Designing an antibody against a Providencia molecular chaperone

The target is a molecular chaperone from Providencia, possibly just one domain of it, and the binder is an antibody Fv with a heavy and a light chain. All structures and binding changes here come from computer prediction, with nothing measured in the lab.

Target: MCPPPVTKIAANDGAQLQIRFIGDKLPTNKESVFYLNVLDIAPKPKQINSANMLQFAIQTRIKVFYRPIALINKPDDLINNIKFHLAKDGIIVNNPTPYFLSIANIYLANNESRSITKSSMIAPFSSQIFPSTAVINHGENITMIYIDDTGKQIQYQTKL

Starting design: VH: EVQLVQSGPEVKKPGASIKVSCRASGYTSTYDRITWVRQAPGQGLEWMGWIMLEVGVTNSAQKFQGRVTMTTDTSTSTAYMEVRSLRSDDTAVYYCAREIEKEGYYDSFNYWGQGTLVTVSS VL: DIVMTQSPLSLPVTLGQPASISCRSSRGLQYKSGTFYFNWFQQRPGQSPRRLIHNASNRDSGVPDRFSGSGSRTDFTLKISRVEAEDVGVYYCMQDNGAPYTFGQGTKVEIK

The two are predicted to dock like this:
């Protein structure tokens, strides 16, 4: 019997969740990703006002990465292996690494208003197209803001 | 020289699936696309989507995204297009065409396969 | 979706006379460095489509010079300066500016 866990948390308090792997063997040559959904259900009001009541439930989705032991020591310069290619209907980003690439932003010409994506993720050994109808020239500066293992946003600049 | 050779015609019943192949011979480049276009009898042309043969990136019309799967086998330079849950209105000639990538510009639709007739009838 | 509207849908022509086919897009077609993502195709009876014109006005290799394309933004035209018997078939305009790529309804050209 395995209903989703439910716990009550008092105001200004917290709880710990234990995450256990119970599935099939995961790949040893690349990272895997899982999603943890946490539903926040506010308590019912003690006083029921029949008019103008608005109530929300909030769901938080958290990424959980599994990194095989052979991949524990992630090289600092791996980001230099990420490749950008200009295609007619967008930019192709190739991740040739065994790690997920978490992207907060990609923008052109050092101009954040020329963003092509604001939140995305590219799997290990994978490519993805980010569509754009804007005019993009060969050799333009491209800036990627990516998220490291600690959650810090890091800037990477290259040219198309 | 580039040629596109498709699998032969098929007859299917409603609810079945069909997987059409398109083998590209000759030179291919990393970002070249195989585009799928269909044509119902007596009707016009309808774009279904494309797949990049070497890297497997896809884009497809929203109309098809729940029923159509595009894949590649890079070892044989072959693109595949599968339509699931066939209906009688999926009866059409299915064409593959090659888009050649050139410095961010695609010289699209230079080469077409011979077409694959798929008939869906009970 | 970008709607491509051809006119006329049926075009009976006399051999040796000019023919003209119009195509209008539902919004301006965006281009890069002077490039238009707009094409004309010919489909002869029983054959696969064949591209005639790319980039709105550029003739493909092997296409006779009696075919020409023109237009910009939303309005495009294919002209055949002198229709020949081999020009019988259905002509389609197509935009590949944004997915889904869309074709016009087709113009059937036949000799009267």
């Amino acid at each position: 019997m395995c209903p989703p866990p439910v716990t009550k948390i008092a105001a200004n308090d917290g709880a710990q969740l234990q995450i256990r792997f119970i599935g099939d063997k995961l790949p040893t040559n690349k990272e895997s990703v899982f999603y943890l959904n946490v539903l926040d259900i506010a308590p019912k009001p003690k006083q029921i006002n029949s008019a103008n009541m608005l109530q929300f439930a909030i769901q938080t989705r958290i990424k959980v990465f599994y990194r095989p032991i052979a991949l524990i020591n992630k090289p600092d310069d791996l980001i230099n292996n990420i490749k950008f290619h200009l295609a007619k209907d967008g930019i192709i980003v190739n991740n040739p690494t065994p790690y997920f690439l978490s992207i907060a932003n990609i923008y052109l010409a050092n101009n954040e208003s020329r963003s092509i994506t604001k939140s995305s993720m590219i799997a290990p050994f994978s490519s993805q197209i980010f569509p754009s109808t804007a005019v993009i020239n060969h050799g333009e500066n491209i800036t990627m803001i990516y998220i490291d293992d600690t959650g810090k946003q890091i800037q990477y600049q290259t040219k198309l | 020289e580039v040629q596109l050779v498709q699998s032969g015609p098929e007859v299917k019943k409603p609810g079945a699936s069909i997987k059409v192949s398109c083998r590209a011979s000759g030179y291919t480049s990393t970002y070249d696309r195989i585009t799928w276009v269909r044509q119902a009898p007596g009707q016009g042309l309808e774009w279904m989507g494309w797949i990049m043969l070497e890297v497997g990136v896809t884009n497809s019309a929203q109309k098809f995204q729940g029923r159509v799967t595009m894949t590649t086998d890079t070892s044989t330079s072959t693109a595949y297009m599968e339509v699931r849950s066939l209906r009688s209105d999926d009866t059409a000639v299915y064409y593959c065409a090659r888009e050649i990538e050139k410095e961010g510009y695609y010289d699209s639709f230079n080469y077409w396969g011979q077409g694959t007739l798929v008939t869906v009838s009970s | 979706d970008i709607v491509m509207t051809q006119s006329p849908l049926s075009l009976p022509v006399t051999l040796g006379q000019p023919a003209s086919i119009s195509c209008r897009s539902s919004r301006g077609l965006q281009y890069k460095s002077g490039t238009f993502y707009f094409n004309w195709f010919q489909q002869r009876p029983g054959q696969s489509p064949r591209r005639l014109i790319h980039n709105a006005s550029n003739r493909d290799s092997g296409v006779p010079d009696r075919f020409s394309g023109s237009g910009s933004r939303t309005d495009f035209t294919l002209k055949i300066s002198r229709v020949e018997a081999e020009d019988v078939g259905v002509y389609y305009c197509m935009q590949d500016n944004g997915a889904p790529y869309t074709f016009g309804q087709g113009t059937k050209v036949e000799i009267k």

Residues are numbered sequentially along each chain. Binder residues are marked heavy or light, and all others belong to the target.

The starting design sits over a target loop carrying K88 and D89. Heavy E99 and light D96 form salt bridges with K88, heavy S108 hydrogen-bonds to it, and heavy Y106, light Y37 and light Y101 pack against it. D89 takes a hydrogen bond from light Y101 and a salt bridge from heavy R33, whose positive charge also lies close to that of K88. On the neighbouring strands, heavy Y31 rests on H85 and I92, heavy E101 hydrogen-bonds to H85, and heavy W50, M52 and V57 together cover I92, S127 and I129. Each round alters the parent, meaning the best design so far.

Round 1. Would you expect heavy V55→L to destabilise the complex? No, the complex is predicted to be stabilised. In CDR-H2, the valine has no steady contact with the target, while the leucine just reaches S127. The extra carbon probably helps bridge a small gap at the edge of the interface. This design becomes the parent.

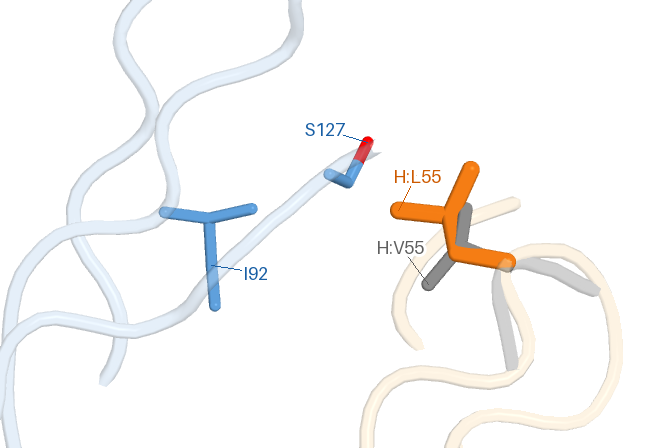
Heavy V55→L beside I92 and S127, with the old side chain in gray, the new one in orange and target residues in blue. In every panel, a dashed line is a polar contact in that particular model; the text counts only contacts that most of the models share.

Round 2. Does heavy Y31→F damage binding to the target? It does; predicted binding suffers. This CDR-H1 position packs against H85 with either ring, so the contacts do not explain the loss. Phenylalanine lacks only the hydroxyl, which may suit the polar surroundings of a histidine. The parent keeps its tyrosine.

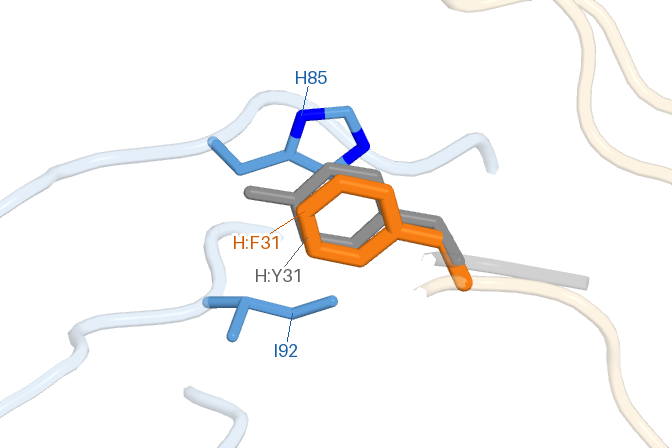
Heavy Y31→F, shown with H85 and I92.

Round 3. Is binding tighter or looser after heavy Y31→F + heavy Y106→D + heavy N110→D? Much looser, by prediction, and the antibody can no longer be placed on the target with confidence. In the parent, heavy Y31 lies on H85 and heavy Y106 on A87 and K88, while heavy N110 makes no steady contact. Losing a ring from CDR-H3 and adding two negative charges to an already acidic loop plausibly compounds the harm seen in round 2, though the two aspartates cannot be judged separately. All three substitutions are dropped.

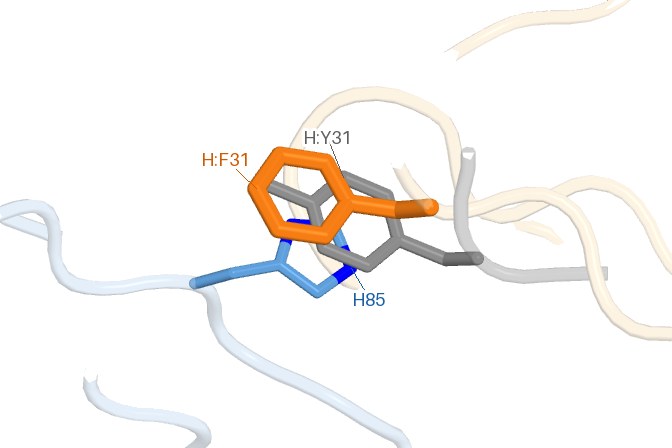
Heavy Y31→F, shown with H85.

Round 4. Should light Y101→D make the complex less stable? Yes, the model points to a less stable complex. The CDR-L3 tyrosine packs on K88 and hydrogen-bonds to D89, whereas the aspartate only grazes K88. Heavy L55 settles onto S127, but heavy W50 loses a hydrogen bond to D89 and light Q30 leaves V135. An acid beside a lysine sounds attractive, yet this one offers little packing surface and may be repelled by D89. The parent stands.

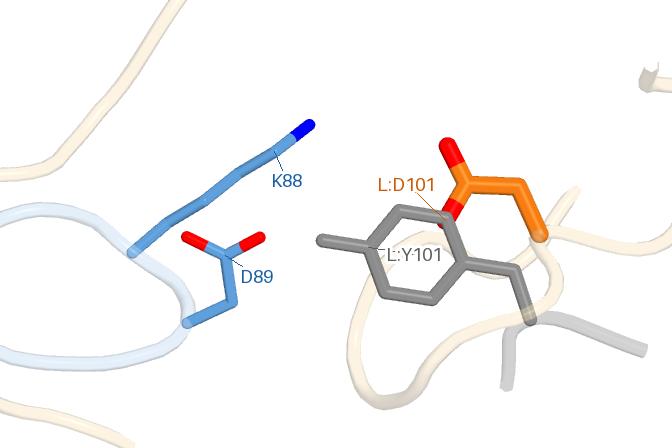
Light Y101→D, shown with K88 and D89.

Round 5. Does heavy Y31→T harm binding? It does; computed binding weakens. Packing against H85 gives way to faint contact with H85 and I92. The hydrogen bonds from heavy E101 to H85 and heavy W50 to D89 disappear, as does light Q30's packing on V135. Threonine has a hydroxyl but seems too short to stand in for the ring, and it is not kept.

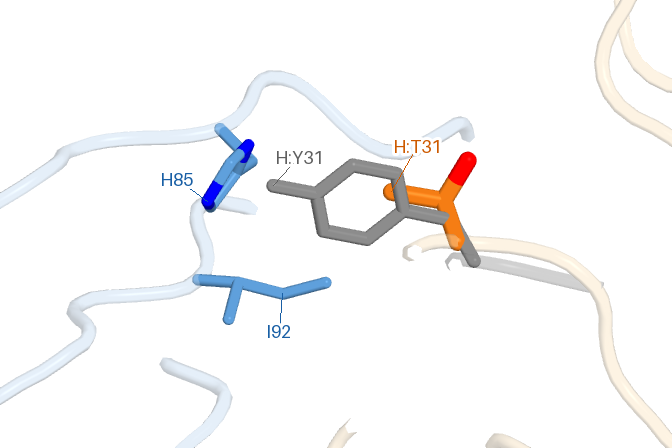
Heavy Y31→T, shown with H85 and I92.

Round 6. Tighter or looser binding after heavy Y31→N? Looser, the prediction says. Asparagine only brushes H85, where tyrosine packs, and heavy E101 again loses its hydrogen bond to that histidine. Together, the variants at this position suggest that it needs both the ring and its polar tip, so tyrosine stays.

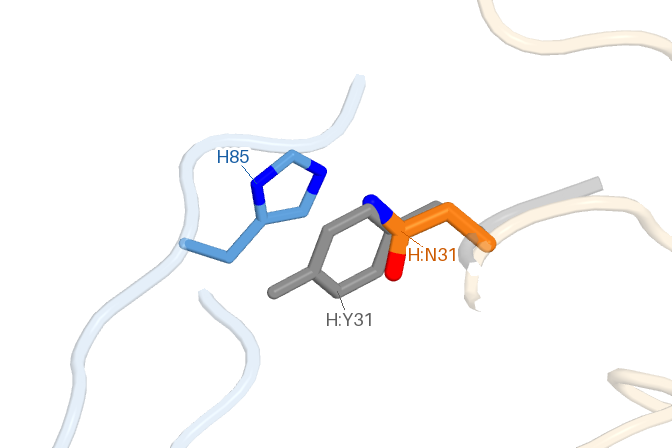
Heavy Y31→N, shown with H85.

Round 7. Would you expect heavy L55→V + light Q30→S + light Y31→A to destabilise the complex? Yes, it is likely destabilised in the model. Heavy L55 touches S127 lightly, and in CDR-L1, light Q30 packs on V135 while light Y31 skims it. None of the shorter replacements holds a steady contact, and light D96 stops packing on K88. Undoing round 1 probably contributes, but the blame cannot be divided. The parent is unchanged.

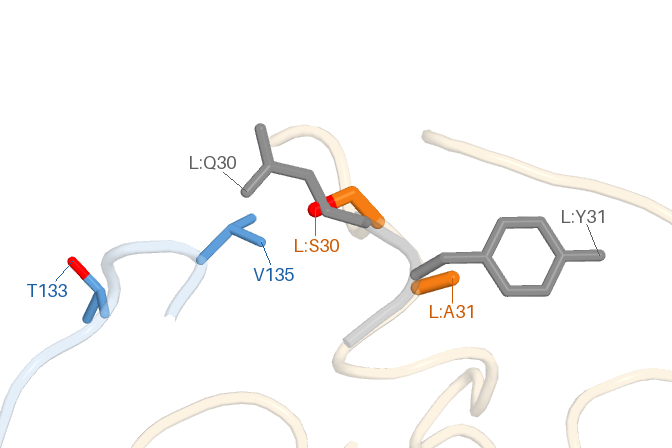
Light Q30→S + light Y31→A, shown with T133 and V135.

Round 8. Is binding hurt by heavy E103→S? It isn't; predicted binding holds about level. The CDR-H3 glutamate makes only glancing contact with H138, and the serine hydrogen-bonds to it through its own backbone. Such a bond needs no particular side chain, which may explain why the charge is dispensable. With no clear gain, the parent retains glutamate.

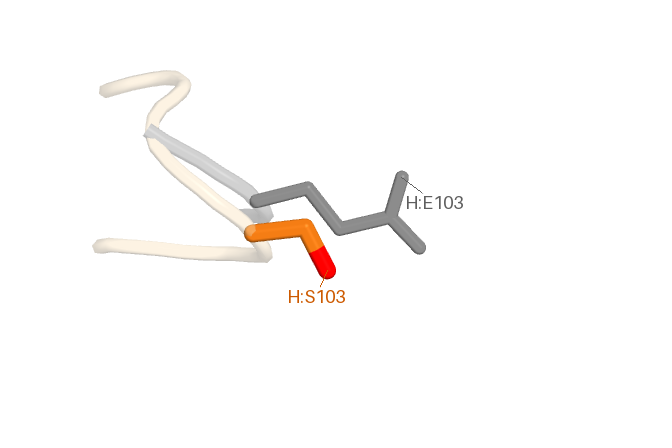
Heavy E103→S, with no target residue near enough to be drawn.

Round 9. Does light S33→N leave binding tighter or looser? Tighter, as computed. The CDR-L1 serine hydrogen-bonds to the backbone of I136. Asparagine gives that up for slight contact with L86 and H138, and light D96 loses its packing on K88. These contacts do not account for the improvement, although a longer amide may offer more ways to meet this target loop. The design becomes the new parent.

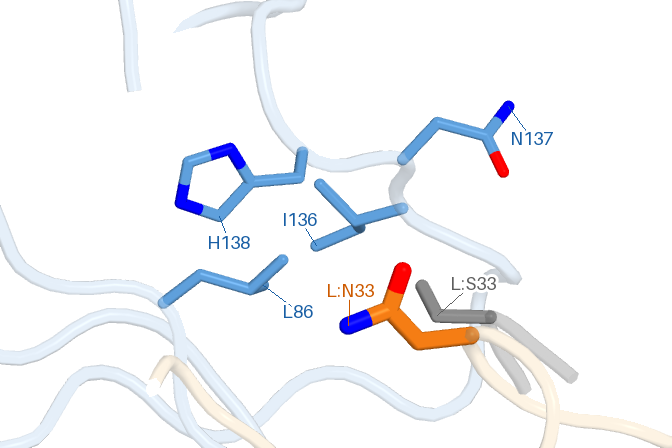
Light S33→N, shown with L86, I136, N137 and H138.

Round 10. Is the complex destabilised by heavy M52→Y + heavy V57→H + light Y37→L? Yes, its predicted stability falls. In CDR-H2, heavy Y52 adds I129 to the methionine's contact with I92, and heavy H57 hydrogen-bonds to S127, where valine packed, while still covering Q128 and I129. In CDR-L1, however, light L37 loses the tyrosine's contact with K88.

The whole antibody shifts. Heavy L55 gains I92, but heavy W50 leaves I129, light Y101 stops packing on K88, and light K32 loses a hydrogen bond to the K88 backbone. New contacts on the strands apparently fail to repay a loosened hold on the lysine, and the set is discarded.

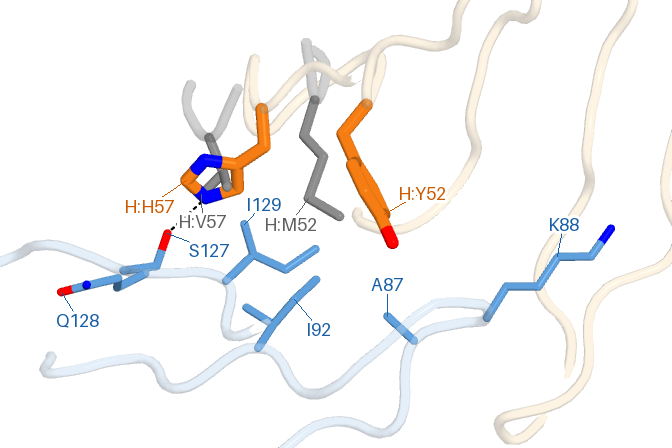
Heavy V57→H + heavy M52→Y, shown with A87, K88, I92, S127, Q128 and I129.

Round 11. Does heavy L55→V + light N33→Y + light A56→L damage binding? It does; modelled binding suffers badly. Heavy position 55 goes from packing on S127 to scarcely reaching it. Light Y33 packs on H138, where asparagine only skimmed L86 and H138, and light position 56 in CDR-L2 has no steady contact either way. The contacts hardly explain so large a drop. Replacing both residues that helped earlier is a likely cause, but no single substitution is isolated, and none is kept.

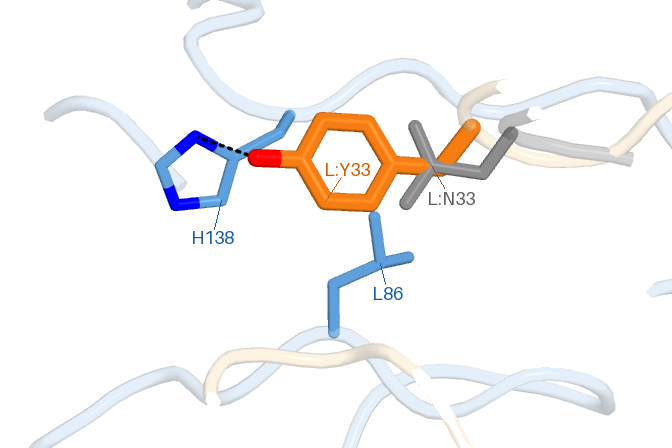
Light N33→Y, shown with L86 and H138.

Round 12. Tighter or looser after light Y37→F? Looser, according to the model. Both rings pack on K88, but light K32 loses its hydrogen bond to the K88 backbone, as it did when leucine stood here in round 10. The hydroxyl may help hold CDR-L1 in position against the target. The tyrosine remains.

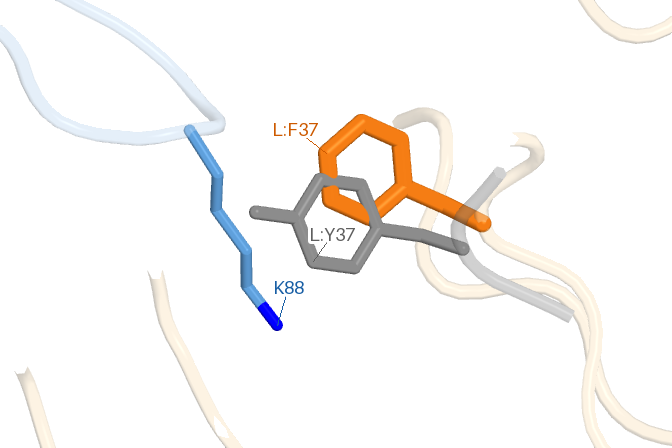
Light Y37→F, shown with K88.

Round 13. Would you expect heavy M52→I + heavy N110→G + light A99→S to destabilise the complex? No, the prediction is a more stable complex. Isoleucine touches I92 more lightly than methionine did, and the other two positions, in CDR-H3 and CDR-L3, have no steady target contact before or after. Light Y101 switches its hydrogen bond from D89 to K88, and heavy W50 also lets go of D89. The loops may be settling differently around the lysine, though no one substitution can take the credit. All three pass into the new parent.

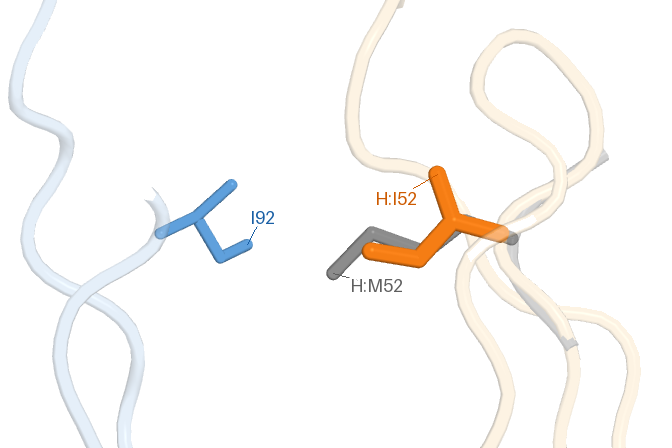
Heavy M52→I, shown with I92.

Round 14. Does heavy S108→Q impair binding? It does; binding is expected to weaken. The CDR-H3 serine hydrogen-bonds to K88, while glutamine finds no steady partner. Three more hydrogen bonds go: from the heavy E103 backbone to H138, from light K32 to the K88 backbone, and from light N33 to the I136 backbone, a bond the parent has by now regained. Glutamine is probably too long for this spot and disturbs its neighbours, so serine stays.

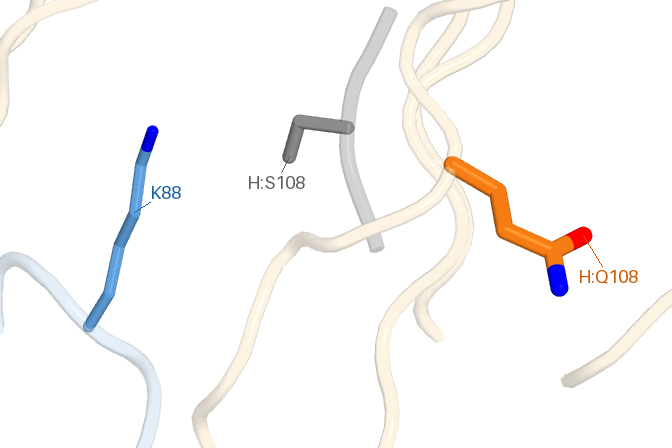
Heavy S108→Q, shown with K88.

Round 15. Is binding tighter or looser with light Y31→S? Neither, really, in the prediction. Tyrosine and serine both just skim V135, so this CDR-L1 ring seems to add little, in contrast to heavy Y31. The parent carries on unchanged.

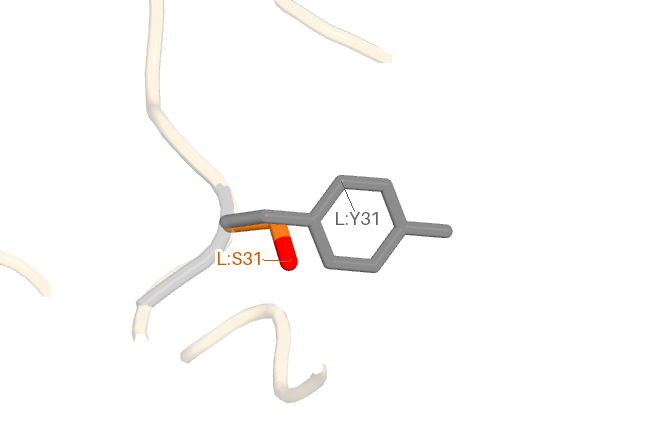
Light Y31→S, with no target residue near enough to be drawn.

Round 16. Should light A56→V destabilise the complex? No, computed stability stays about the same. Neither side chain holds a contact with the target. Elsewhere, the light D96 backbone gains a hydrogen bond to K88 while light N33 loses its bond to I136, changes that may roughly cancel. The substitution is not adopted.

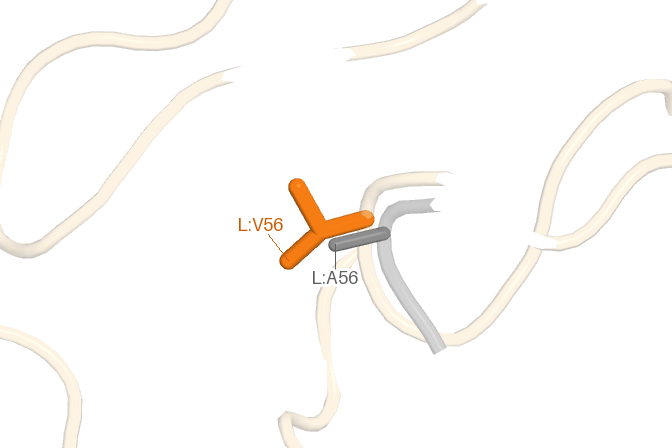
Light A56→V, with no target residue near enough to be drawn.

The best design overall comes from round 13 and carries heavy V55→L + heavy M52→I + heavy N110→G + light S33→N + light A99→S. Its predicted binding is far better than that of the starting design, although confidence in the modelled interface is only moderate.

Final design: VH: EVQLVQSGPEVKKPGASIKVSCRASGYTSTYDRITWVRQAPGQGLEWMGWIILELGVTNSAQKFQGRVTMTTDTSTSTAYMEVRSLRSDDTAVYYCAREIEKEGYYDSFGYWGQGTLVTVSS VL: DIVMTQSPLSLPVTLGQPASISCRSSRGLQYKNGTFYFNWFQQRPGQSPRRLIHNASNRDSGVPDRFSGSGSRTDFTLKISRVEAEDVGVYYCMQDNGSPYTFGQGTKVEIK

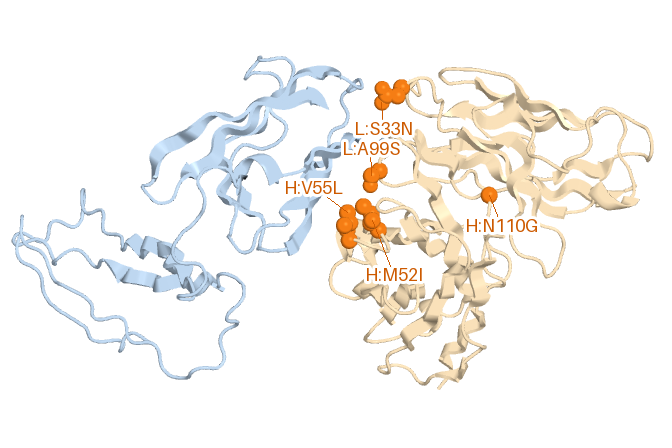
The whole final complex, with the target in pale blue, the binder in pale orange and side chains that differ from the start as orange spheres.

What does this target want from a binder? Above all, the predictions favor a close fit around K88. Tyrosines at heavy 106, light 37 and light 101 pack against the lysine, and a small serine at heavy 108 hydrogen-bonds to it. Light K32 holds its backbone, heavy E99 and light D96 meet its charge, and heavy R33 pairs with neighbouring D89, though these four were never varied.

Around that centre, the predictions favor tyrosine at heavy 31 over H85 and I92, with heavy E101 bonding to H85, and leucine at heavy 55 reaching S127 beside heavy V57 and heavy W50, which cover I129. They also favor asparagine at light 33, which in the final model hydrogen-bonds to the backbone of I136 and H138, while light Q30 rests on V135. Heavy 103, light 31 and light 56 each tolerate the replacement tried on its own. The changes to avoid, by these predictions, are removing the hydroxyl from heavy Y31 or light Y37, shrinking heavy Y31, lengthening heavy S108, and trading a ring that packs on K88 for an acid.